Side-chain preferences of a nanobody designed against ParE

The target is the plasmid stabilization system protein ParE from Alphaproteobacteria, or possibly one domain of it.

Target sequence: MLPVRLSPRTLADRDRLFAFLVEMSPQVADRAMAVLQDALGDIGKFPRLGRPGPPGYRRLVVRFGQGGYEVRYRIVPDAVLVTRIFHTREDR

The binder is a 119-residue nanobody, numbered sequentially along the chain rather than by an antibody scheme.

Starting sequence: QVQLVESGGGLVQPGGSLRLSCAASGSISSFLAIGWYRQAPGEQRESVASMIRRYEDNYADSVKGRFTISRDNAKNTVALQMNSLKPEDTAVYYCHAAATVGGRPVEYWGQGTQVTVSS

This is the structural model for those sequences.
């Protein structure tokens, strides 16, 4: 089990996703943040849960509603470093 | 303690098919993840395919379109259908499960089943 650390860009990603959702529905925004929190906990418990993506990185796609969120991260000796969070529609 | 038992390995010619099965002693619906890893001689064990609760299923890029993971909750088994097999698929295949027990992460491994793809 490794501590999970969020990069500055990931914090900005999370804030942006929250701000978008809360304008539509505070309840949906809260659920999305809870789903993301659970995903961060899961990769701390199981760092290899996500599949390899770009060299040195892993990605885990969390289902949410009709779409989802991609959590991109790296495993280092002492931590899981989360580098980005994307909504799956952003990949269009 | 959960036990995982693989079956279905063997020798097959290139282009052939095999179906691996993994029987679990505990309910597979209670695991966070269940799936397959493989290890060839001299290589590190790698994930092949996995079903993960709340997340998209994972497949290694090298097996996409050829391998399919599925589960049968009634039989409490997970299967890996392997089509269009190549010599590069030769490895010991392991069933793997990930669960949380009392808040702690736990991983279970099967004994492995040999798959050999050779003419």
């Amino acid at each position: 089990m490794l501590p999970v650390r969020l990069s500055p860009r990931t914090l900005a990603d999370r804030d942006r996703l929250f701000a978008f959702l809360v304008e539509m529905s505070p309840q949906v925004a809260d659920r999305a943040m809870a789903v993301l929190q659970d995903a961060l906990g899961d990769i701390g418990k199981f760092p290899r849960l996500g599949r390899p993506g770009p060299p040195g990185y892993r990605r885990l796609v969390v289902r949410f509603g009709q779409g989802g969120y991609e959590v991109r991260y790296r495993i280092v000796p002492d931590a899981v470093l989360v580098t980005r969070i994307f909504h799956t529609r952003e990949d269009r | 303690q959960v036990q995982l038992v693989e079956s279905g390995g063997g020798l097959v010619q290139p282009g052939g098919s095999l179906r691996l099965s993994c029987a679990a002693s505990g309910s597979i619906s209670s695991f966070l993840a269940i799936g397959w890893y493989r290890q060839a001689p001299g290589e590190q064990r790698e994930s092949v395919a996995s079903m993960i609760r709340r997340y998209e299923d994972n497949y290694a890029d090298s097996v996409k379109g050829r391998f399919t993971i599925s589960r049968d909750n009634a039989k409490n088994t997970v299967a890996l259908q392997m089509n269009s097999l190549k010599p590069e698929d030769t490895a010991v295949y392991y069933c793997h499960a990930a669960a949380t027990v009392g808040g702690r992460p736990v991983e279970y491994w099967g004994q492995g089943t040999q798959v050999t793809v050779s003419s």

The site on ParE comprises a helical face (Asp38, Ala39, Asp42, Lys45), a loop (including Phe46 and Leu49), and strand residues (Arg51, and Arg59 to Arg63). All structures and outcomes described here are computed, not measured. Each trial modifies the reference, meaning the best design so far, and is compared with it. Swaps are always in the binder.

Trial 1. Leu32Val/Tyr59Phe alters a CDR1 leucine lying against the target's Asp42, Phe46 and Leu49, and a CDR2 tyrosine that grazes its Arg51. The pair is predicted to impair binding. Val32 no longer reaches Asp42, while Phe59 remains peripheral. Although the binder's Arg54 gains a salt bridge to Asp38, the shorter valine may fill its space less well.

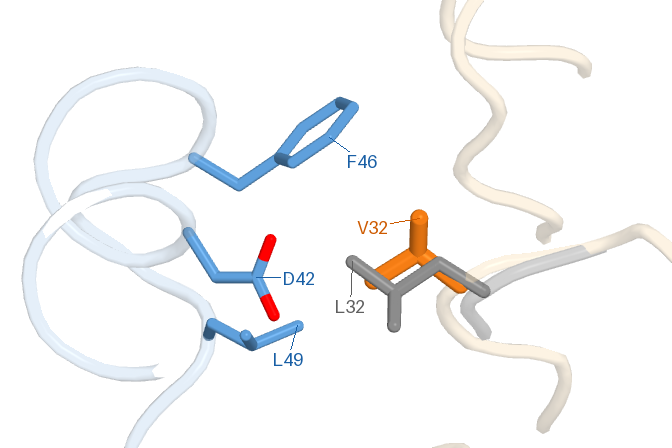
Leu32Val beside the target's Asp42, Phe46 and Leu49, with the old side chain gray, the new one orange and target residues blue. In every panel, a dashed line is a polar contact in that particular model; a bond that most other predictions lack is treated as absent in the text.

Trial 2. Glu56Arg/Asp57Lys reverses two CDR2 charges. Glu56 rests on the target's Val61 and shares a backbone hydrogen bond with it, and Asp57 brushes Arg63. The predicted effect is strongly negative. Arg56 preserves the Val61 contacts, but Lys57 makes no lasting contact and the binder's Tyr55 loses its backbone bond to Arg63. Added positive charge probably suits this arginine-bearing strand poorly.

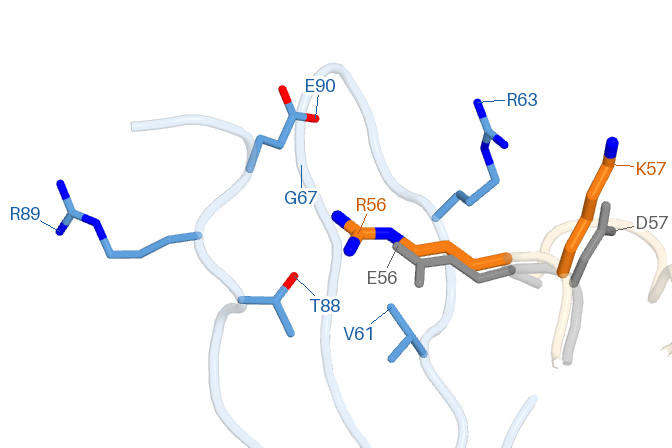
Glu56Arg/Asp57Lys near the target's Val61, Arg63, Arg89 and Glu90.

Trial 3. Leu32Tyr/Arg54Ile replaces the leucine beside ParE's Asp42, Phe46 and Leu49, and a CDR2 arginine that forms a salt bridge with Asp42 and a backbone bond with Arg63. This variant is far inferior by the score. It cannot be placed reliably on the target, so crowding by the ring or by the branched isoleucine is only a conjecture.

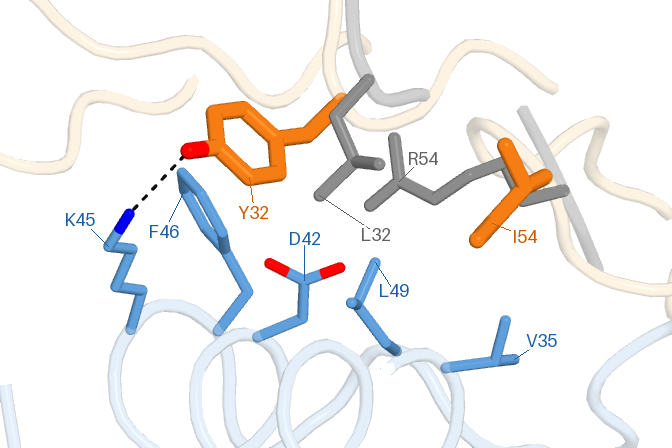
Leu32Tyr/Arg54Ile with the target's Asp42, Lys45, Phe46 and Leu49.

Trial 4. Tyr55Gln/Glu56Tyr changes the glutamate paired with the target's Val61 and a broadly engaged CDR2 tyrosine. Tyr55 contacts Ala39, Asp42, Leu60, Val61 and Val62, hydrogen-bonds to Asp42, and bonds through its backbone to Arg63. The swaps are expected to hurt. The binder shifts, leaving Gln55 only skimming Arg63 and Tyr56 against Val62, and Arg54 loses its backbone bond. Polar glutamine is probably a poor filler for the largely hydrophobic pocket between helix and strand.

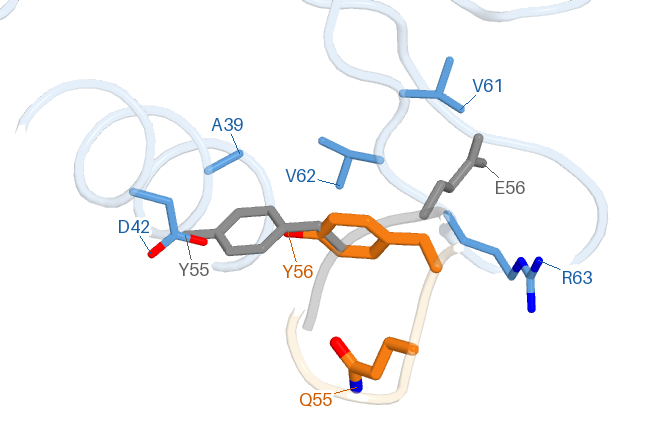
Tyr55Gln/Glu56Tyr near the target's Asp42, Val61, Val62 and Arg63, with the old binder laid onto the new pose.

Trial 5. Tyr55Ile exchanges the same tyrosine, which spans ParE's helix and strand, for an aliphatic residue. It is predicted to improve binding and becomes the reference. Ile55 gives up Ala39 and Asp42 but retains Leu60, Val61, Val62 and the backbone bond to Arg63. The binder's Arg54 adds a salt bridge to Asp38 and its Ala33 meets Leu49, while its Leu32 and Asn58 release that residue. Hydrophobic contact with the strand, aided by these adjustments, apparently compensates for the lost ring.

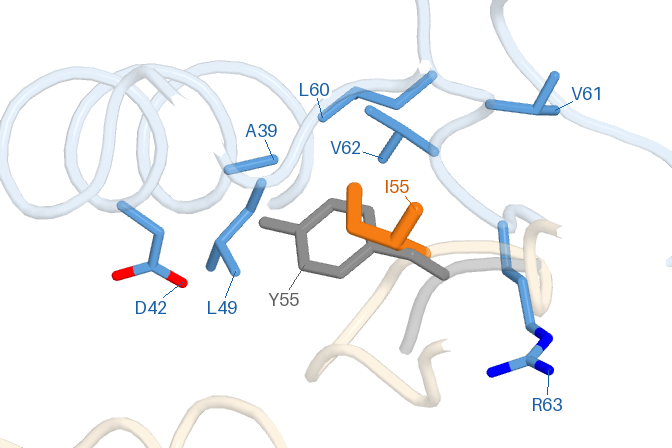
Tyr55Ile among the target's Ala39, Asp42, Leu60, Val61 and Val62.

Trial 6. Ala98Tyr/Pro105Lys modifies CDR3, where both original residues touch the target's Phe46 and the proline also meets Met1 and Lys45. The combination is predicted to be highly deleterious. No dependable binding geometry emerges. Tyrosine may be too large for the alanine's place, and lysine both removes proline's rigidity and brings positive charge toward Lys45.

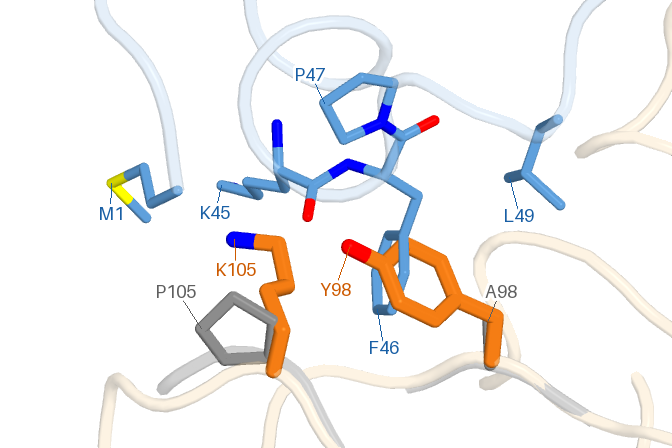
Ala98Tyr/Pro105Lys near the target's Met1, Lys45 and Phe46, with the variant laid onto the earlier design's pose.

Trial 7. Tyr59Trp/Gly103Leu enlarges a tyrosine whose backbone now bonds to ParE's Arg51, and a CDR3 glycine marginally touching its Met1. By the score, the result is inferior. Trp59 has no persistent contact and Leu103 stays marginal, although the binder's Asn58 regains its bond to the Leu49 backbone. The extra bulk seems to find no useful surface to cover.

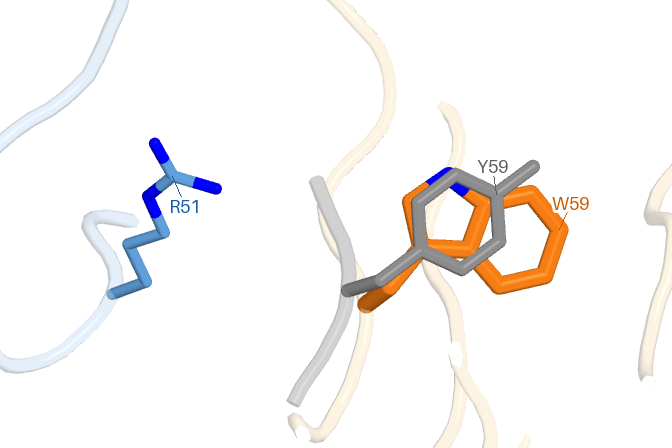
Tyr59Trp beside the target's Arg51.

Trial 8. Arg54Trp removes the salt bridges to the target's Asp38 and Asp42, at a position whose backbone pairs with Arg63. This swap is expected to hurt considerably. The modelled placement becomes uncertain, perhaps because a large, rigid indole fits badly against the acidic helix.

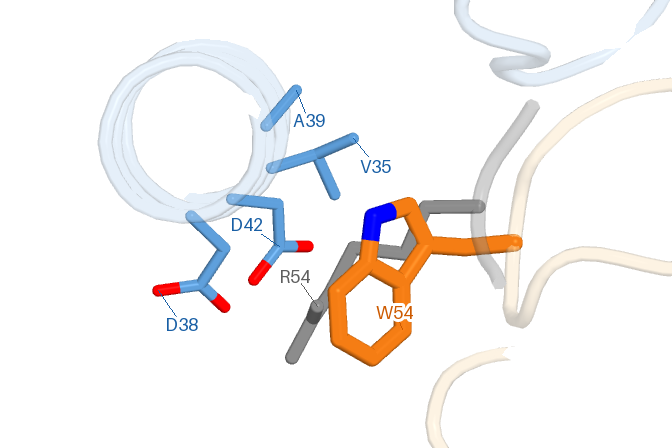
Arg54Trp with the target's Val35, Asp38, Ala39 and Asp42.

Trial 9. Arg53Gly removes the neighbouring CDR2 side chain, which in this reference forms a salt bridge with ParE's Asp42 and lies near its Lys45. A large negative effect is predicted. With no trustworthy complex to inspect, either the lost charge pair or a loosened loop could be responsible.

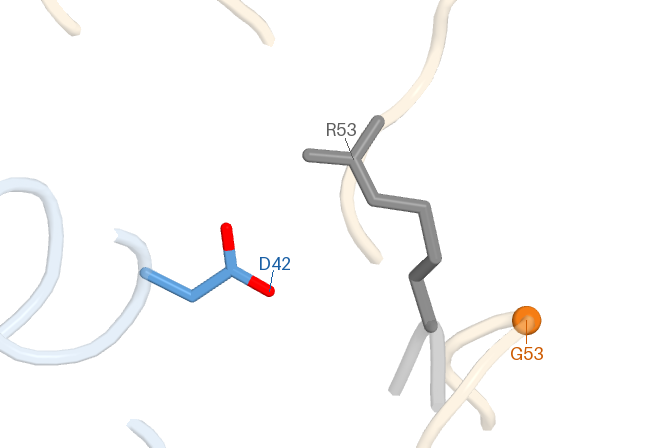
Arg53Gly beside the target's Asp42.

Trial 10. Leu32Phe/Tyr59Ala enlarges the leucine touching the target's Asp42 and Phe46, and truncates the tyrosine whose backbone bonds to Arg51. Binding is predicted to be severely impaired. Again the binder has no well-defined placement. Together with trial 3, this suggests that position 32 lacks room for a ring, though neither trial isolates that swap.

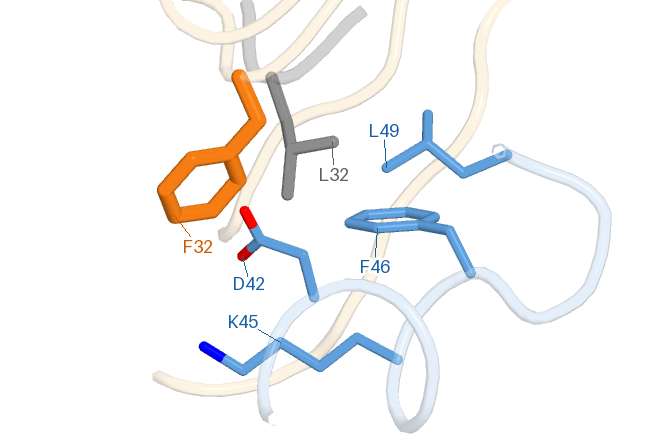
Leu32Phe with the target's Asp42, Lys45, Phe46 and Leu49.

Trial 11. Arg54Gly/Val106Tyr removes the arginine bridging ParE's Asp38 and Asp42 and enlarges a CDR3 valine at the fringe of its Phe46. The pair is predicted to be beneficial and is carried forward. Gly54 keeps the backbone bond to Arg63, and Tyr106 remains at the fringe. The binder's Asn58 recovers its bond to Leu49, while its Ala33 and Tyr59 lose their contacts. The arginine's salt bridges are thus dispensable here. Glycine may ease the backbone pairing in a way tryptophan cannot, but the credit cannot be divided between the swaps.

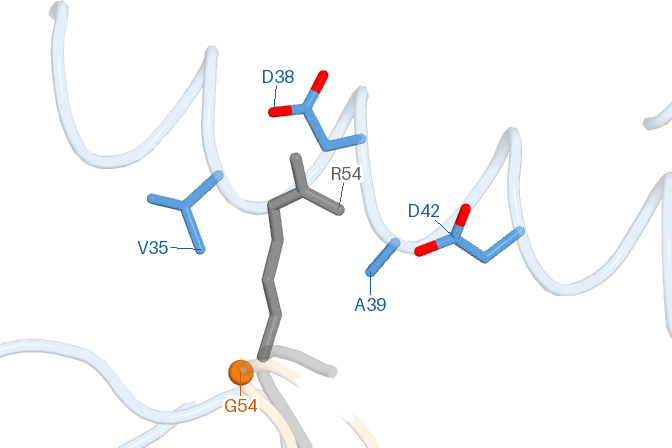
Arg54Gly with the target's Val35, Asp38, Ala39 and Asp42.

Trial 12. Phe31Leu/Ile55Tyr changes a CDR1 residue with no stable target contact, and the isoleucine lying on the target's Leu60, Val61 and Val62. The variant is superior by the score and becomes the reference. Tyr55 again reaches Ala39 and hydrogen-bonds to Asp42, and the binder's Leu32 returns to Leu49, though its Asp57 loses a salt bridge to Arg63. Since isoleucine was preferred in trial 5, context may matter: with Arg54 gone, tyrosine could engage Asp42 more profitably. Leu31 makes no lasting contact but could contribute indirectly.

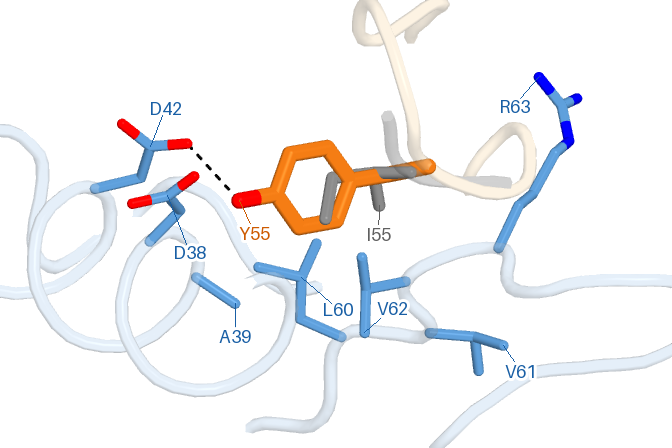
Ile55Tyr among the target's Ala39, Asp42, Leu60, Val61 and Val62.

Trial 13. Tyr55Phe deletes only the hydroxyl that bonds to ParE's Asp42. The predicted effect is negative. Phe55 keeps the strand contacts and adds Ile43, and the binder's Ile52 reaches Leu60, but the ring no longer touches Asp42. In this background, the hydrogen bond appears to be worth more than the extra hydrophobic contact.

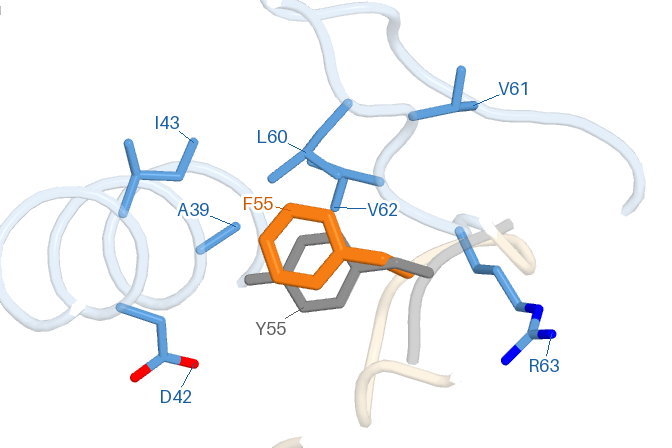
Tyr55Phe with the target's Ala39, Asp42, Ile43, Leu60 and Val62.

Trial 14. Leu32Val/Tyr59Thr shortens the leucine against the target's Asp42, Phe46 and Leu49, and the tyrosine at the edge of Arg51. These swaps are expected to hurt substantially. Val32 loses Leu49, as does the binder's Asn58, and Tyr55 sits less closely against Asp42. Thr59 stays peripheral. A new salt bridge from the binder's Asp61 to Arg59 apparently does not offset the looser fit.

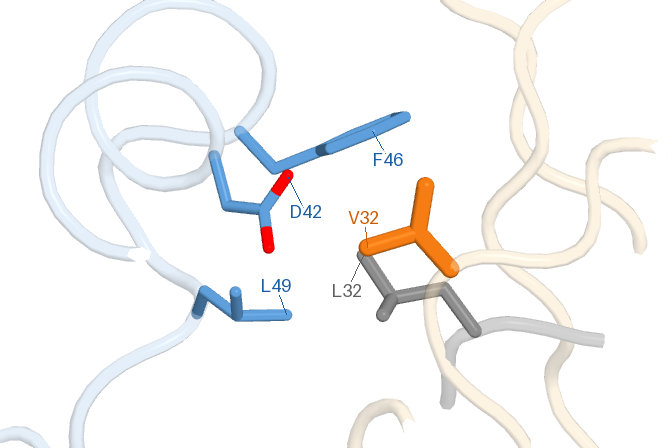
Leu32Val beside the target's Asp42, Phe46 and Leu49.

Trial 15. Thr100Trp enlarges a CDR3 residue that lightly touches ParE's Lys45 and Phe46. It is predicted to impair binding markedly. Trp100 covers Met1, Lys45 and Phe46, but the binder's Pro105 loses Met1 and Lys45. The indole seems to displace an existing contact rather than add to it.

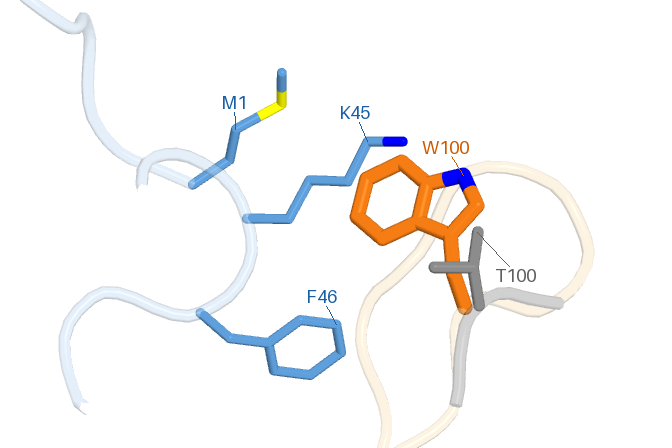
Thr100Trp with the target's Met1, Lys45 and Phe46.

Trial 16. Asn58Glu replaces a CDR2 amide that hydrogen-bonds to the backbone of the target's Leu49 and rests against Arg51. The swap is predicted to be deleterious. Glu58 forms a salt bridge with Arg51 but forfeits the hydrogen bond, which a carboxylate cannot donate. The new pairing may add little because the binder's framework Asp61 already engages Arg51 in the reference.

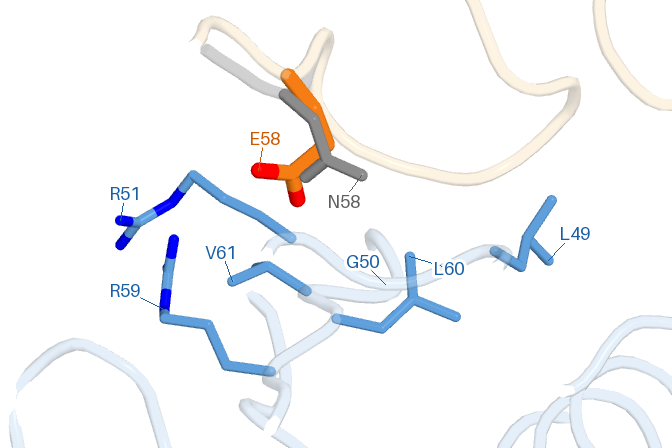
Asn58Glu near the target's Leu49, Gly50, Arg51 and Arg59.

Trial 17. Ile52Tyr/Tyr55Met changes a CDR2 isoleucine touching ParE's Leu49 and the tyrosine between its helix and strand. The score places this variant far below the reference. In a shifted complex, Tyr52 takes over Asp42, Leu60 and Val62, while Met55 contacts only Arg63. The binder's Gly54 and Glu56 both lose their backbone bonds to the strand, suggesting that filling the pocket from position 52 disrupts the pairing.

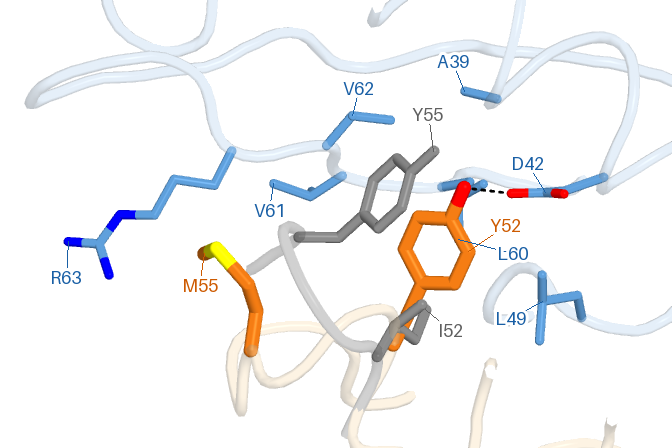
Ile52Tyr/Tyr55Met near the target's Asp42, Leu49, Leu60, Val62 and Arg63, with the old binder laid onto the new pose.

Trial 18. Leu32Met/Tyr55Trp alters both residues resting against the target's Asp42, the leucine also touching Phe46 and Leu49, and the tyrosine Ala39 and the strand. The predicted effect is large and negative. Trp55 still hydrogen-bonds to Asp42 and extends to Ile43 and Val71, while Met32 loses Leu49. The contacts do not readily explain so large a decline, though the indole may overfill the pocket.

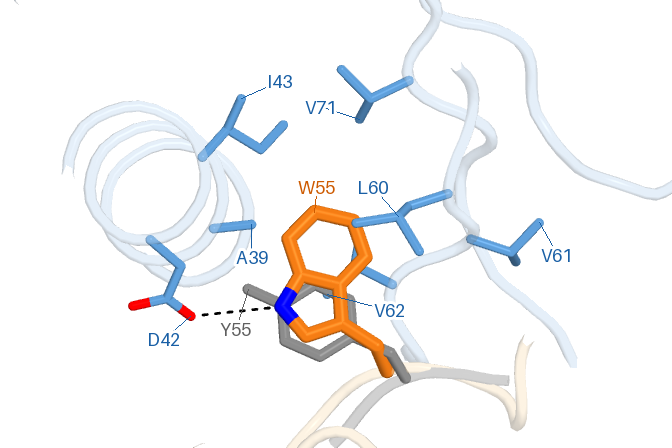
Tyr55Trp with the target's Asp42, Ile43, Leu60, Val62 and Val71.

Trial 19. Tyr55His/Tyr106Asp replaces the pocket tyrosine bonded to ParE's Asp42 and the CDR3 tyrosine bordering its Phe46. The pair is expected to hurt greatly. His55 retains the Asp42 bond and adds one to the Val61 backbone, but has less nonpolar contact, and Asp106 remains marginal. A more polar ring in the pocket, or a charge near Phe46, could account for the decline.

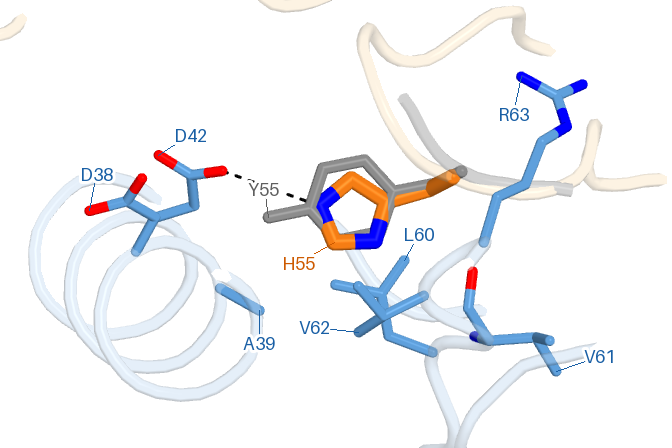
Tyr55His among the target's Ala39, Asp42, Leu60, Val61 and Val62.

The best design overall is that of trial 12, which differs from the start by Phe31Leu/Arg54Gly/Val106Tyr. It is far superior to the start by the score, and its interface is predicted with confidence.

Final sequence: QVQLVESGGGLVQPGGSLRLSCAASGSISSLLAIGWYRQAPGEQRESVASMIRGYEDNYADSVKGRFTISRDNAKNTVALQMNSLKPEDTAVYYCHAAATVGGRPYEYWGQGTQVTVSS

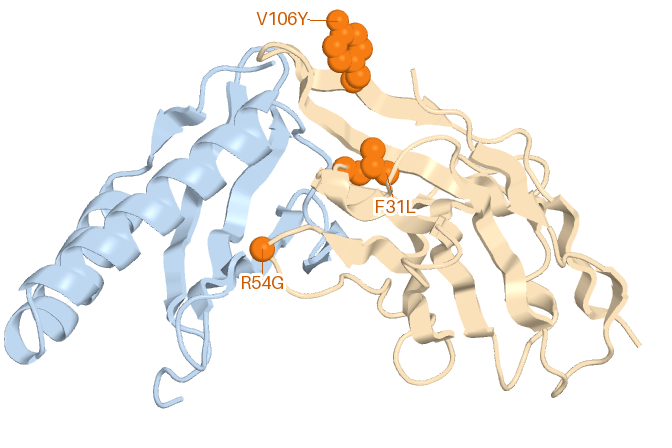
The final complex, with the target pale blue, the binder pale orange and side chains that differ from the start as orange spheres.

Against ParE, the predictions favor a CDR2 that pairs with the target's strand, through backbone bonds from binder positions 54 and 55 to Arg63 and from 56 to Val61. Position 55 needs a hydrophobic side chain over Leu60, Val61 and Val62. Isoleucine is preferred in the starting background, whereas the best design uses tyrosine, which also bonds to Asp42, next to Gly54. The binder's Leu32 and Ile52 cover the Phe46 and Leu49 patch, with compact Ala98 and Pro105 around Phe46. Keeping Arg53, the hydrogen-bond donor Asn58 and the acidic pair at 56 and 57 is also favored.

The predictions disfavor tryptophan at 54 or 100, glycine at 53 and glutamate at 58. With less certainty, because the swaps came in pairs, they also disfavor replacing Leu32 or Tyr59, adding bulk at 52 or 98, placing glutamine, histidine, methionine or tryptophan at 55, and introducing positive charge at 56, 57 or 105.